# Shaping an antibody against YtxJ, swap by swap

The target is YtxJ, a bacillithiol system redox-active protein from Flavobacteriaceae. The site spans helices, a strand and nearby loops, mixing charged side chains with hydrophobic patches.

Target sequence: MGVFGNMFKKSSGQKKEEVKQNNINWIPLKTVDQIKAVTKRSHNKPVGIFKHSTRCAISKTVIKNFDQGFPKELNEKIDIFYIDLLNYRDVSNEVGYEYQVLHQSPQFLLINKGEAVLHASHYDITQIDLEKILK

Starting antibody Fv: VH: EVQLVQSGAEVKKPGASVKVSCKASGYDFTRYHMHWVRQAPGQGLEWIGYIKLLSEETTYARKFQGRVTMTADTSTSTVYMELSSLRSEDTAVYYCARIDLSYPSALAYWGQGTLVTVSS VL: DVQVTQSPSSLSASVGDRVTITCRSSQSARIFFGVDLLSWYLHKPGKAPQLLIYEASKRASGVPDRFSGSGSGTDFTLTISSLQPEDFATYYCQQYYPGTYTFGQGTKVEIK

Computed backbone of the complex, before any changes:
């Protein structure tokens, strides 16, 4: 978090650094009750769920590449949640049961109308063409 | 071991309703959806829909929308499928079925089937 | 709506024969990164269906090696390499498309 959208519009002069950039408007998924809300929301707008392990080098690389490859304009077409697997394993398990997808780490699920219409794990996550899928 | 045990055979008249039960055991009942599939005489298998057991959200095949209702009783680990406005072409064996999380696009566990006969 | 057609509707075969059944879908089964969500079942009278193949080519637990699945997209094949007495049954393919499970009409394999 802590990134400027089309960043040079909001900042002056600049380009320097390591502008830290999050393309995805990540929403934390921390409770089982939120899963019910995700299912309901998915009837109006597709929802992504990213299962992320903060201790796993593969997971760190995959989430970073997934975010970097995400077109910012898609935030209007999909809401994307993340689960911190270190601290919220029970929530991750309930996602698996709600959408009938075997748990993997890292894992991305695309939910539409209450169903996982796509899921991918490990490095396959970076190969998802969400723009094509959400057209 | 996963078991799905269904209620016994039923004979109904056209226009009536039927409610078939499926009692689950050997697993955590609320962790899996329950599907229903039927087979009419001389016909193939036909998917009817499923119910999510925790939320009780349902998804029905278009053909059955408006005539089928699926419900659950968590205290008895039992799912029900009710089909209304019965016609002779609803004569079939009705199965409950469940996925395995290792292959969730496929129905791995099946009940023994319930014959429903609709005749005048 | 997804339509799934099997061929042939029936066939006669002897123990030891190689049997091939095809399944064709109006909608590609490929949803998850080259994963074809197409399954095959065996069904005998008076018994519940039994899952044989999932994801087009993977055998379910306990299914003998003589059963194999192949194909992708819209065209799929179940092969029984050497038919056994217990294999005389009706076989169904089934496609998953989100929100929908669609079965083929079945292929009856009869003893010659």
């Amino acid at each position: 978090m802590g990134v400027f959208g089309n960043m040079f519009k909001k900042s002056s002069g600049q380009k320097k650094e390591e502008v830290k950039q999050n393309n995805i408007n990540w929403i934390p998924l921390k409770t089982v009750d939120q899963i019910k809300a995700v299912t309901k929301r998915s009837h109006n707008k597709p929802v992504g769920i990213f299962k992320h392990s903060t201790r796993c080098a593969i997971s760190k690389t995959v989430i970073k590449n997934f975010d970097q490859g995400f077109p910012k304009e898609l935030n209007e077409k999909i809401d994307i949640f993340y689960i911190d697997l270190l601290n919220y394993r029970d929530v991750s398990n309930e996602v698996g049961y709600e959408y009938q997808v075997l748990h993997q780490s890292p894992q991305f699920l695309l939910i539409n109308k209450g169903e996982a219409v796509l899921h991918a794990s490990h490095y396959d996550i970076t190969q998802i063409d969400l723009e094509k899928i959400l057209k | 071991e996963v078991q799905l045990v269904q209620s016994g055979a039923e004979v109904k008249k056209p226009g009536a309703s039927v409610k078939v039960s499926c009692k689950a055991s050997g697993y955590d009942f609320t962790r899996y959806h329950m599907h229903w599939v039927r087979q009419a005489p001389g016909q193939g298998l036909e998917w009817i829909g499923y119910i999510k057991l925790l939320s009780e959200e349902t998804t029905y095949a278009r053909k059955f929308q408006g005539r089928v209702t699926m419900t659950a009783d968590t205290s008895t680990s039992t799912v029900y499928m009710e089909l209304s406005s019965l016609r002779s072409e609803d004569t079939a064996v009705y199965y409950c079925a469940r996925i395995d999380l290792s292959y969730p696009s496929a129905l791995a566990y099946w009940g023994q089937g319930t014959l429903v006969t609709v005749s005048s | 709506d997804v339509q799934v057609t099997q061929s042939p509707s029936s066939l006669s075969a002897s123990v030891g024969d190689r049997v091939t059944i095809t399944c064709r879908s109006s909608q590609s089964a490929r949803i998850f990164f080259g994963v074809d969500l197409l399954s095959w079942y065996l069904h005998k009278p008076g018994k519940a269906p039994q899952l044989l193949i999932y994801e087009a080519s993977k055998r379910a637990s306990g299914v003998p090696d003589r059963f194999s699945g192949s194909g992708s997209g819209t065209d799929f094949t179940l092969t029984i390499s050497s038919l056994q007495p217990e294999d005389f049954a009706t076989y169904y393919c089934q496609q998953y498309y989100p929100g929908t499970y669609t079965f083929g009409q079945g292929t009856k394999v009869e003893i010659k």

HC and LC mark the antibody's heavy and light chains, each numbered sequentially. All structures and binding changes here were predicted by computation, and none was checked by measurement. Each mutant was built on the best design so far and compared with it, and swaps carried forward only where stated.

## 1. HC T59G and LC F33T

Predicted binding was about the same. In CDR-L1, threonine gave up phenylalanine's packing against target A120 and D124 and only grazed H119. The CDR-H2 glycine lost a faint contact with target E115. Neither old side chain seemed essential at this stage.

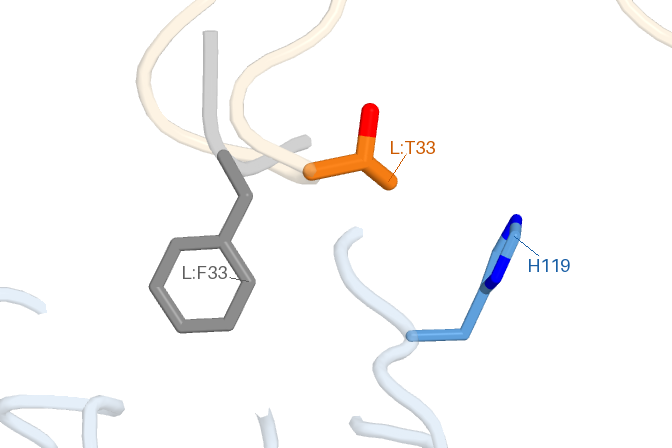
LC F33T near target H119, with the old binder overlaid on the new pose (old side chain gray, new orange, target blue). Dashes in these pictures mark polar contacts in a single prediction; a bond that most other predictions lack is treated as absent in the text.

## 2. LC F33Y/P98M

This pair was expected to hurt. Tyrosine still lay against target A120 and D124 and added a hydrogen bond to the D124 backbone, while methionine in CDR-L3 kept proline's contact with target V117. These contacts did not explain the decline.

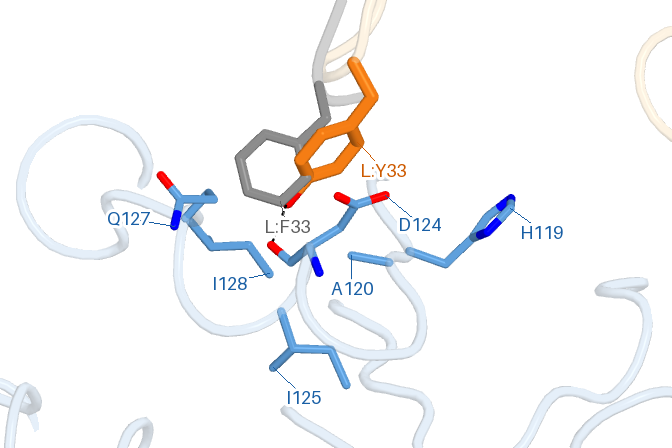
LC F33Y among target H119, A120, D124 and I128.

## 3. HC Y32F and LC F32L

The predicted effect was positive, and both swaps were kept. HC 32, in CDR-H1, brushed target Q100 before and after, while the LC leucine sat more loosely than phenylalanine on target V117, L118 and H119. The benefit may have been indirect: HC K52 gained a hydrogen bond to the target's E98 backbone, and LC F33 reached target H119.

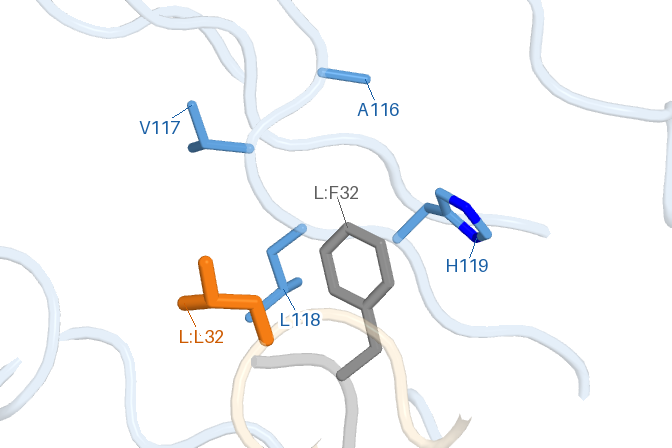
LC F32L beside target V117, L118 and H119.

## 4. LC L32Y/A60V

Expected affinity hardly moved. Tyrosine rested more fully than leucine on target L118 and H119, and LC 60, in CDR-L2, stayed off the interface. The contacts just gained by HC K52 and LC F33 disappeared, perhaps offsetting the closer packing.

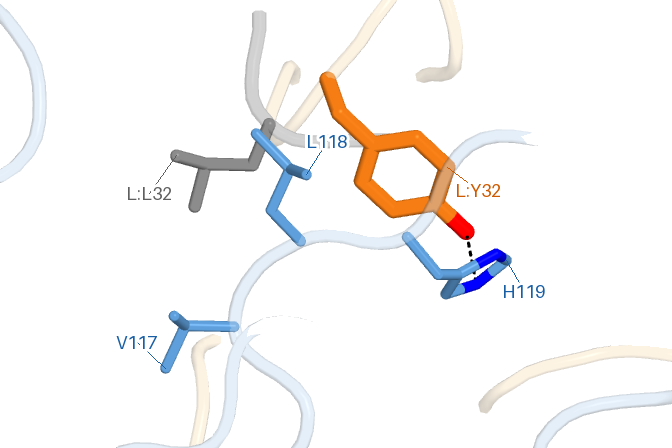
LC L32Y with target V117, L118 and H119.

## 5. HC L101W and LC P98L

Predicted binding was far weaker. In CDR-H3, tryptophan extended leucine's footprint on target Y97, Q100 and L102 to G96 and V101, and LC 98 still met target V117. However, HC K52 and LC F33 lost contacts, suggesting that the added bulk disturbed the fit elsewhere.

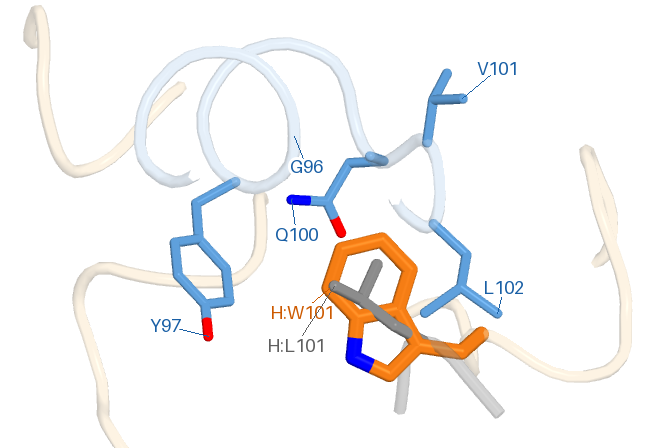
HC L101W with target G96, Y97, Q100, V101 and L102.

## 6. HC F32S and LC Y96V

The predicted effect was neutral. Serine skimmed target Q100 as phenylalanine had. Valine removed a CDR-L3 hydrogen bond to target E115, and HC K52 lost its salt bridge to target E98. Such polar contacts may be worth little when water can replace them.

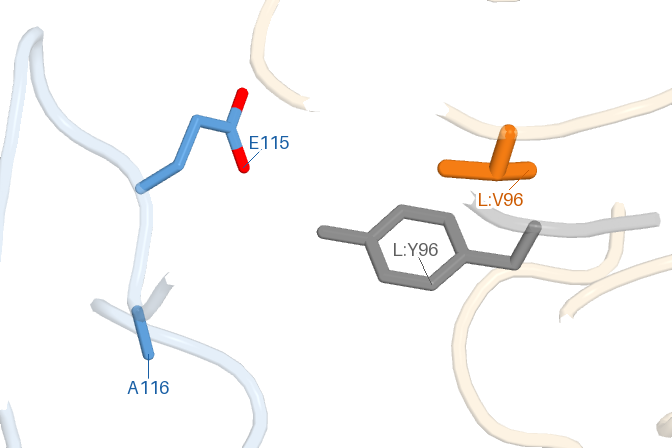
LC Y96V near target E115 and A116.

## 7. HC L54F/E57F

These CDR-H2 swaps were expected to enhance affinity and were carried forward. HC F54 kept leucine's contacts with target V32 and K36, trading E98 for I35. HC F57 gave up glutamate's hydrogen bond to target H43 but covered T39, K40 and H43. The rings plausibly suited this helix because lysine stems, like valine, offer nonpolar surface.

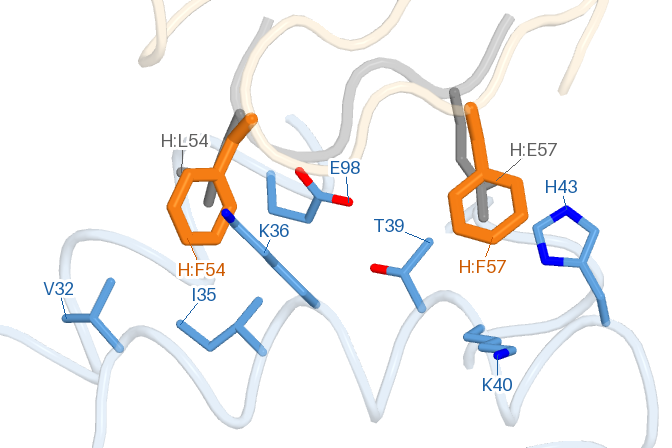
HC L54F/E57F with target V32, I35, K36, T39, K40 and H43.

## 8. HC H33N and LC L32Y

This mutant was a far better predicted binder and became the best design so far. Where leucine had made glancing contacts, tyrosine packed along target V117, L118 and H119 and hydrogen-bonded to the A116 backbone. In CDR-H1, asparagine stayed against target Q100 without histidine's hydrogen bonds. HC F32 also settled onto target Y97, and the LC G99 backbone bonded to target E115.

LC L32Y had been part of the neutral mutant 4, so any benefit from it probably depended on its surroundings, perhaps including the smaller HC N33.

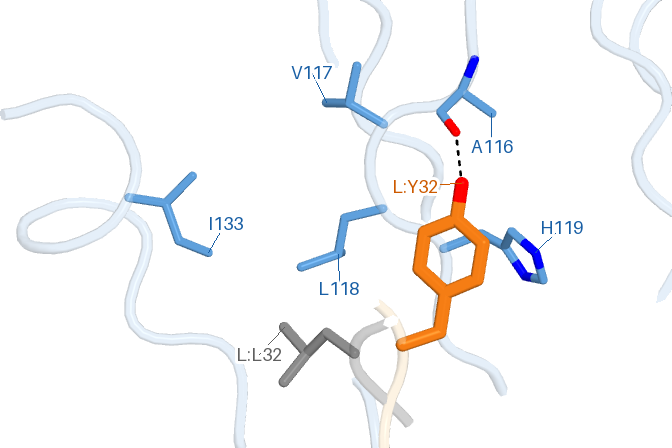
LC L32Y alongside target A116, V117, L118 and H119.

## 9. HC F32Y/F57E

Restoring these starting residues was expected to reduce affinity. Glutamate regained its hydrogen bond to target H43 but left K40, and tyrosine made only light contact with target Y97. LC Y96 and G99 also lost their bonds to target E115. Either swap could have been responsible.

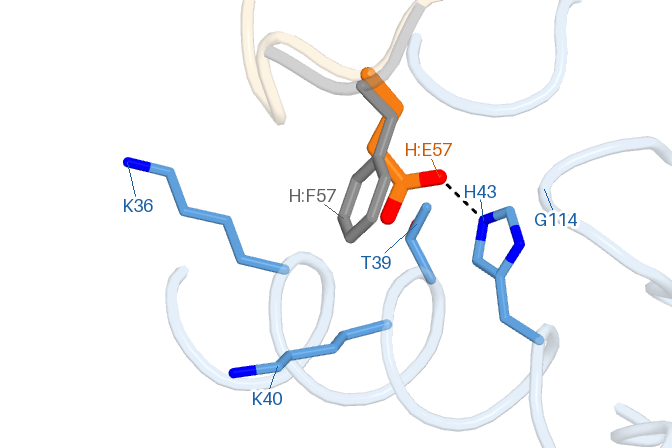
HC F57E near target T39, K40 and H43.

## 10. HC N33P/S55T

Predicted binding weakened. Proline kept the packing against target Q100, while threonine in CDR-H2 preserved serine's hydrogen bond to target E98 and added contact with K36. The cost may have come from proline's backbone constraints or the lost bond between LC G99 and target E115.

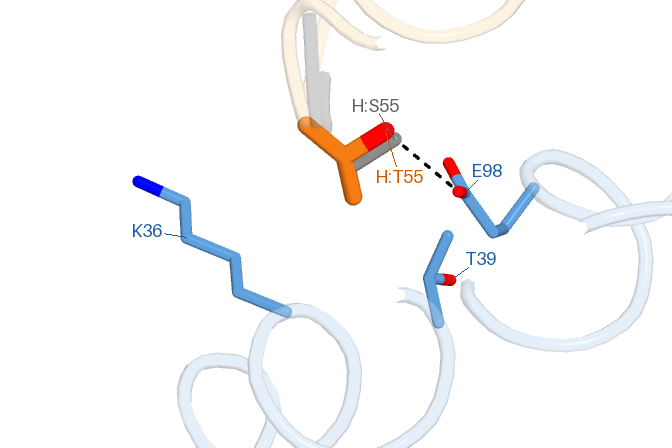
HC S55T with target K36, T39 and E98.

## 11. HC N33F/T59R

The predicted effect was strongly negative. Phenylalanine reached target E98 as well as Q100, while arginine merely skirted target K113 and E115. Nearby, HC F32, K52 and S55 all lost packing, which hinted at crowding.

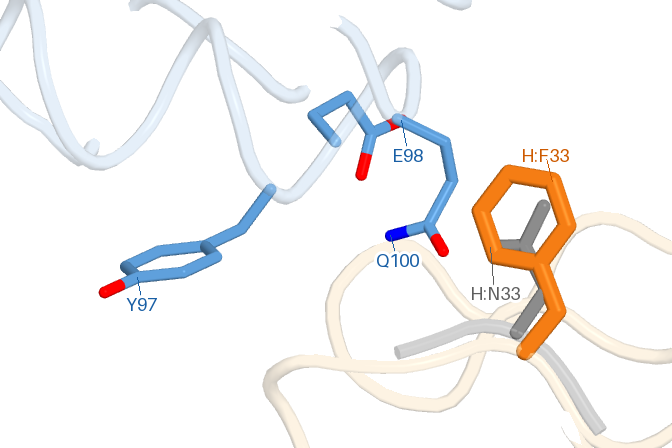
HC N33F beside target Y97, E98 and Q100.

## 12. HC R31F/K52N

This mutant was a far poorer predicted binder. The CDR-H1 arginine had formed a salt bridge with target E94 and leaned on Y97, and the CDR-H2 lysine had bonded to the target backbone at E98 and G114. The new complex could not be modelled reliably, but losing positive charges beside an acidic surface was a plausible cause.

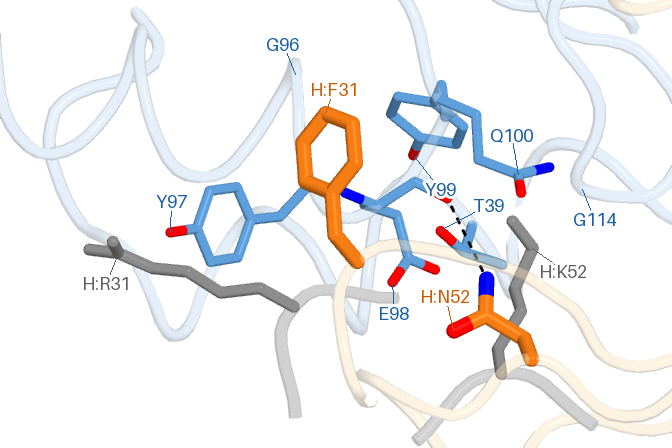
HC R31F/K52N with target Y97, E98, Q100 and G114.

## 13. HC R31K/N33K

The lysines were expected to hurt. HC K31 reproduced arginine's contacts, and HC K33 added a salt bridge to target E115. Meanwhile, LC Y96 and G99 lost their hydrogen bonds to that glutamate, so the new bridge may have displaced existing partners.

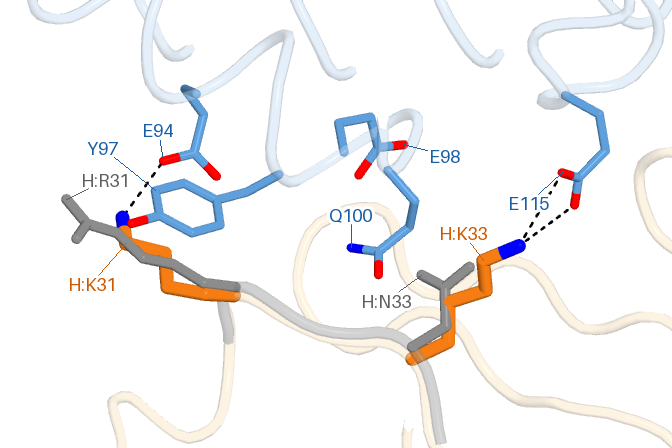
HC R31K/N33K among target E94, Y97, Q100 and E115.

## 14. HC F57T and LC F33S

Predicted binding was much weaker. Threonine retained target T39 and K40 but not H43, and serine abandoned the packing against target A120 and I128. Losing the LC ring had been tolerated in mutant 1, which pointed toward HC 57, although the design had changed since then.

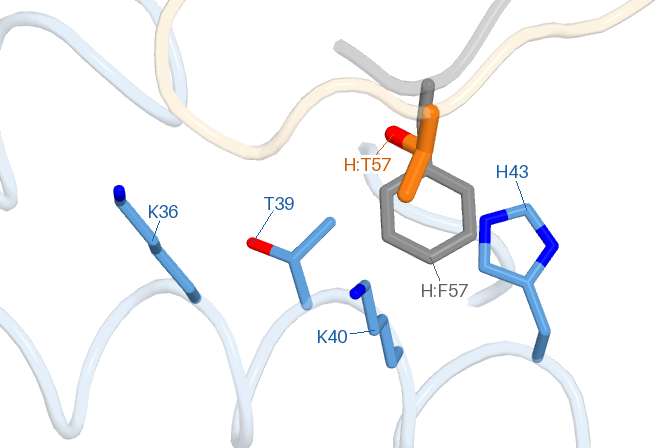
HC F57T near target K36, T39, K40 and H43.

## 15. HC F54L/F57N

These swaps were expected to reduce affinity sharply. Leucine still covered target V32 and K36, and added I35. Asparagine hydrogen-bonded to target H43 but packed only against T39, and LC G99 lost its bond to target E115. Again, a polar contact at HC 57 seemed a poor substitute for a broad ring.

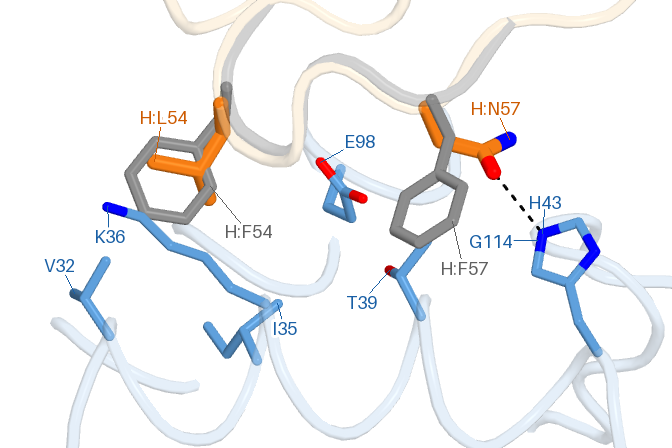
HC F54L/F57N with target V32, I35, K36, T39 and H43.

## 16. HC Y50F and LC G99F

Predicted binding was essentially unchanged. HC 50 in CDR-H2 and LC 99 in CDR-L3 both lost hydrogen bonds to target E115, as did LC Y96. The new LC ring spread over target N112, K113, E115 and V117, and HC K52 formed a salt bridge with target E115, possibly compensating.

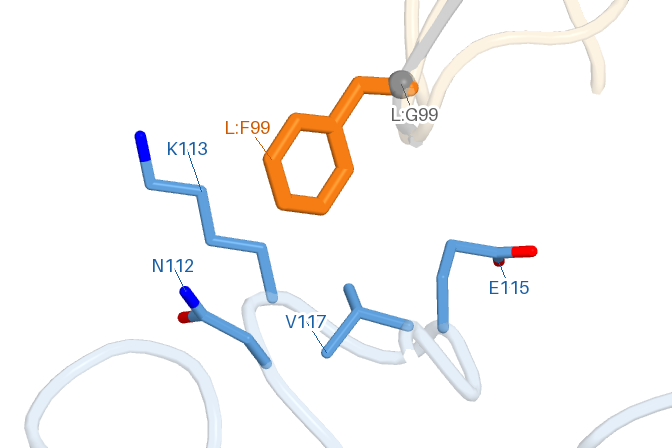
LC G99F among target N112, K113, E115 and V117.

## 17. HC Y50E/L101E

The glutamates were expected to hurt greatly. HC E50 put a negative charge beside target E115, where tyrosine had offered a hydrogen bond. HC E101 lost leucine's packing against target Y97 and Q100, and the salt bridge from HC R31 to target E94 also went. Repulsion and lost packing probably both contributed.

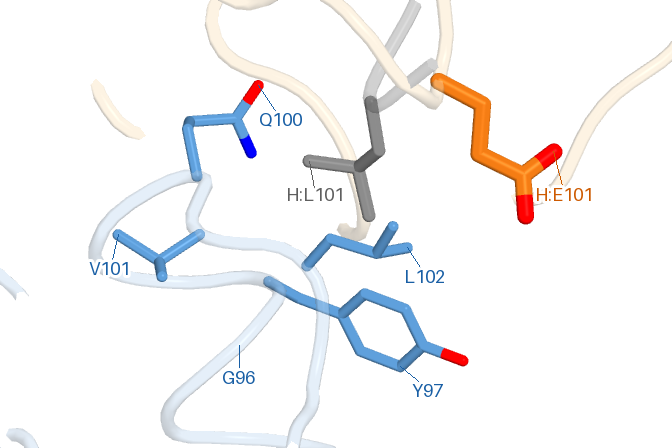
HC L101E near target Y97, Q100 and L102.

## What YtxJ wants from a binder

The best design overall was mutant 8, a far better predicted binder than the start. It carried HC Y32F/H33N/L54F/E57F and LC F32Y.

Final sequence: VH: EVQLVQSGAEVKKPGASVKVSCKASGYDFTRFNMHWVRQAPGQGLEWIGYIKLFSEFTTYARKFQGRVTMTADTSTSTVYMELSSLRSEDTAVYYCARIDLSYPSALAYWGQGTLVTVSS VL: DVQVTQSPSSLSASVGDRVTITCRSSQSARIYFGVDLLSWYLHKPGKAPQLLIYEASKRASGVPDRFSGSGSGTDFTLTISSLQPEDFATYYCQQYYPGTYTFGQGTKVEIK

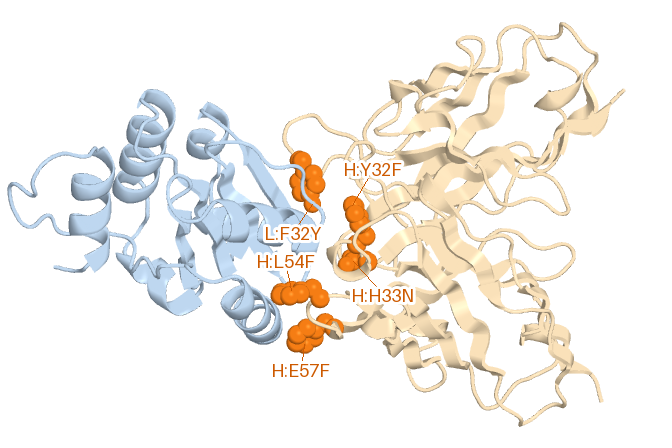
The final complex, with the target pale blue, the binder pale orange and side chains that differ from the start as orange spheres.

Because swaps came in pairs, preferences at single positions remain inferences. The predictions favor aromatic rings at HC 54 and especially HC 57, against the target helix from V32 to H43. They also favor LC Y32 along the target's A116 to H119 strand, combined with a compact asparagine at HC 33.

Around target Y97 and Q100, the models favor phenylalanine at HC 32 and a moderately sized hydrophobic residue, leucine, at HC 101. They support keeping positive charges at HC 31 and 52, near target E94 and E98. Target E115 is served by hydrogen bonds from HC Y50, LC Y96 and the LC G99 backbone, though other contacts appeared able to stand in.

The predictions argue against acidic residues at HC 50 and 101, extra bulk at HC 101 and LC 98, polar replacements for HC F57, and proline, phenylalanine or lysine at HC 33. Added contacts often failed to improve predicted binding when existing ones were lost elsewhere.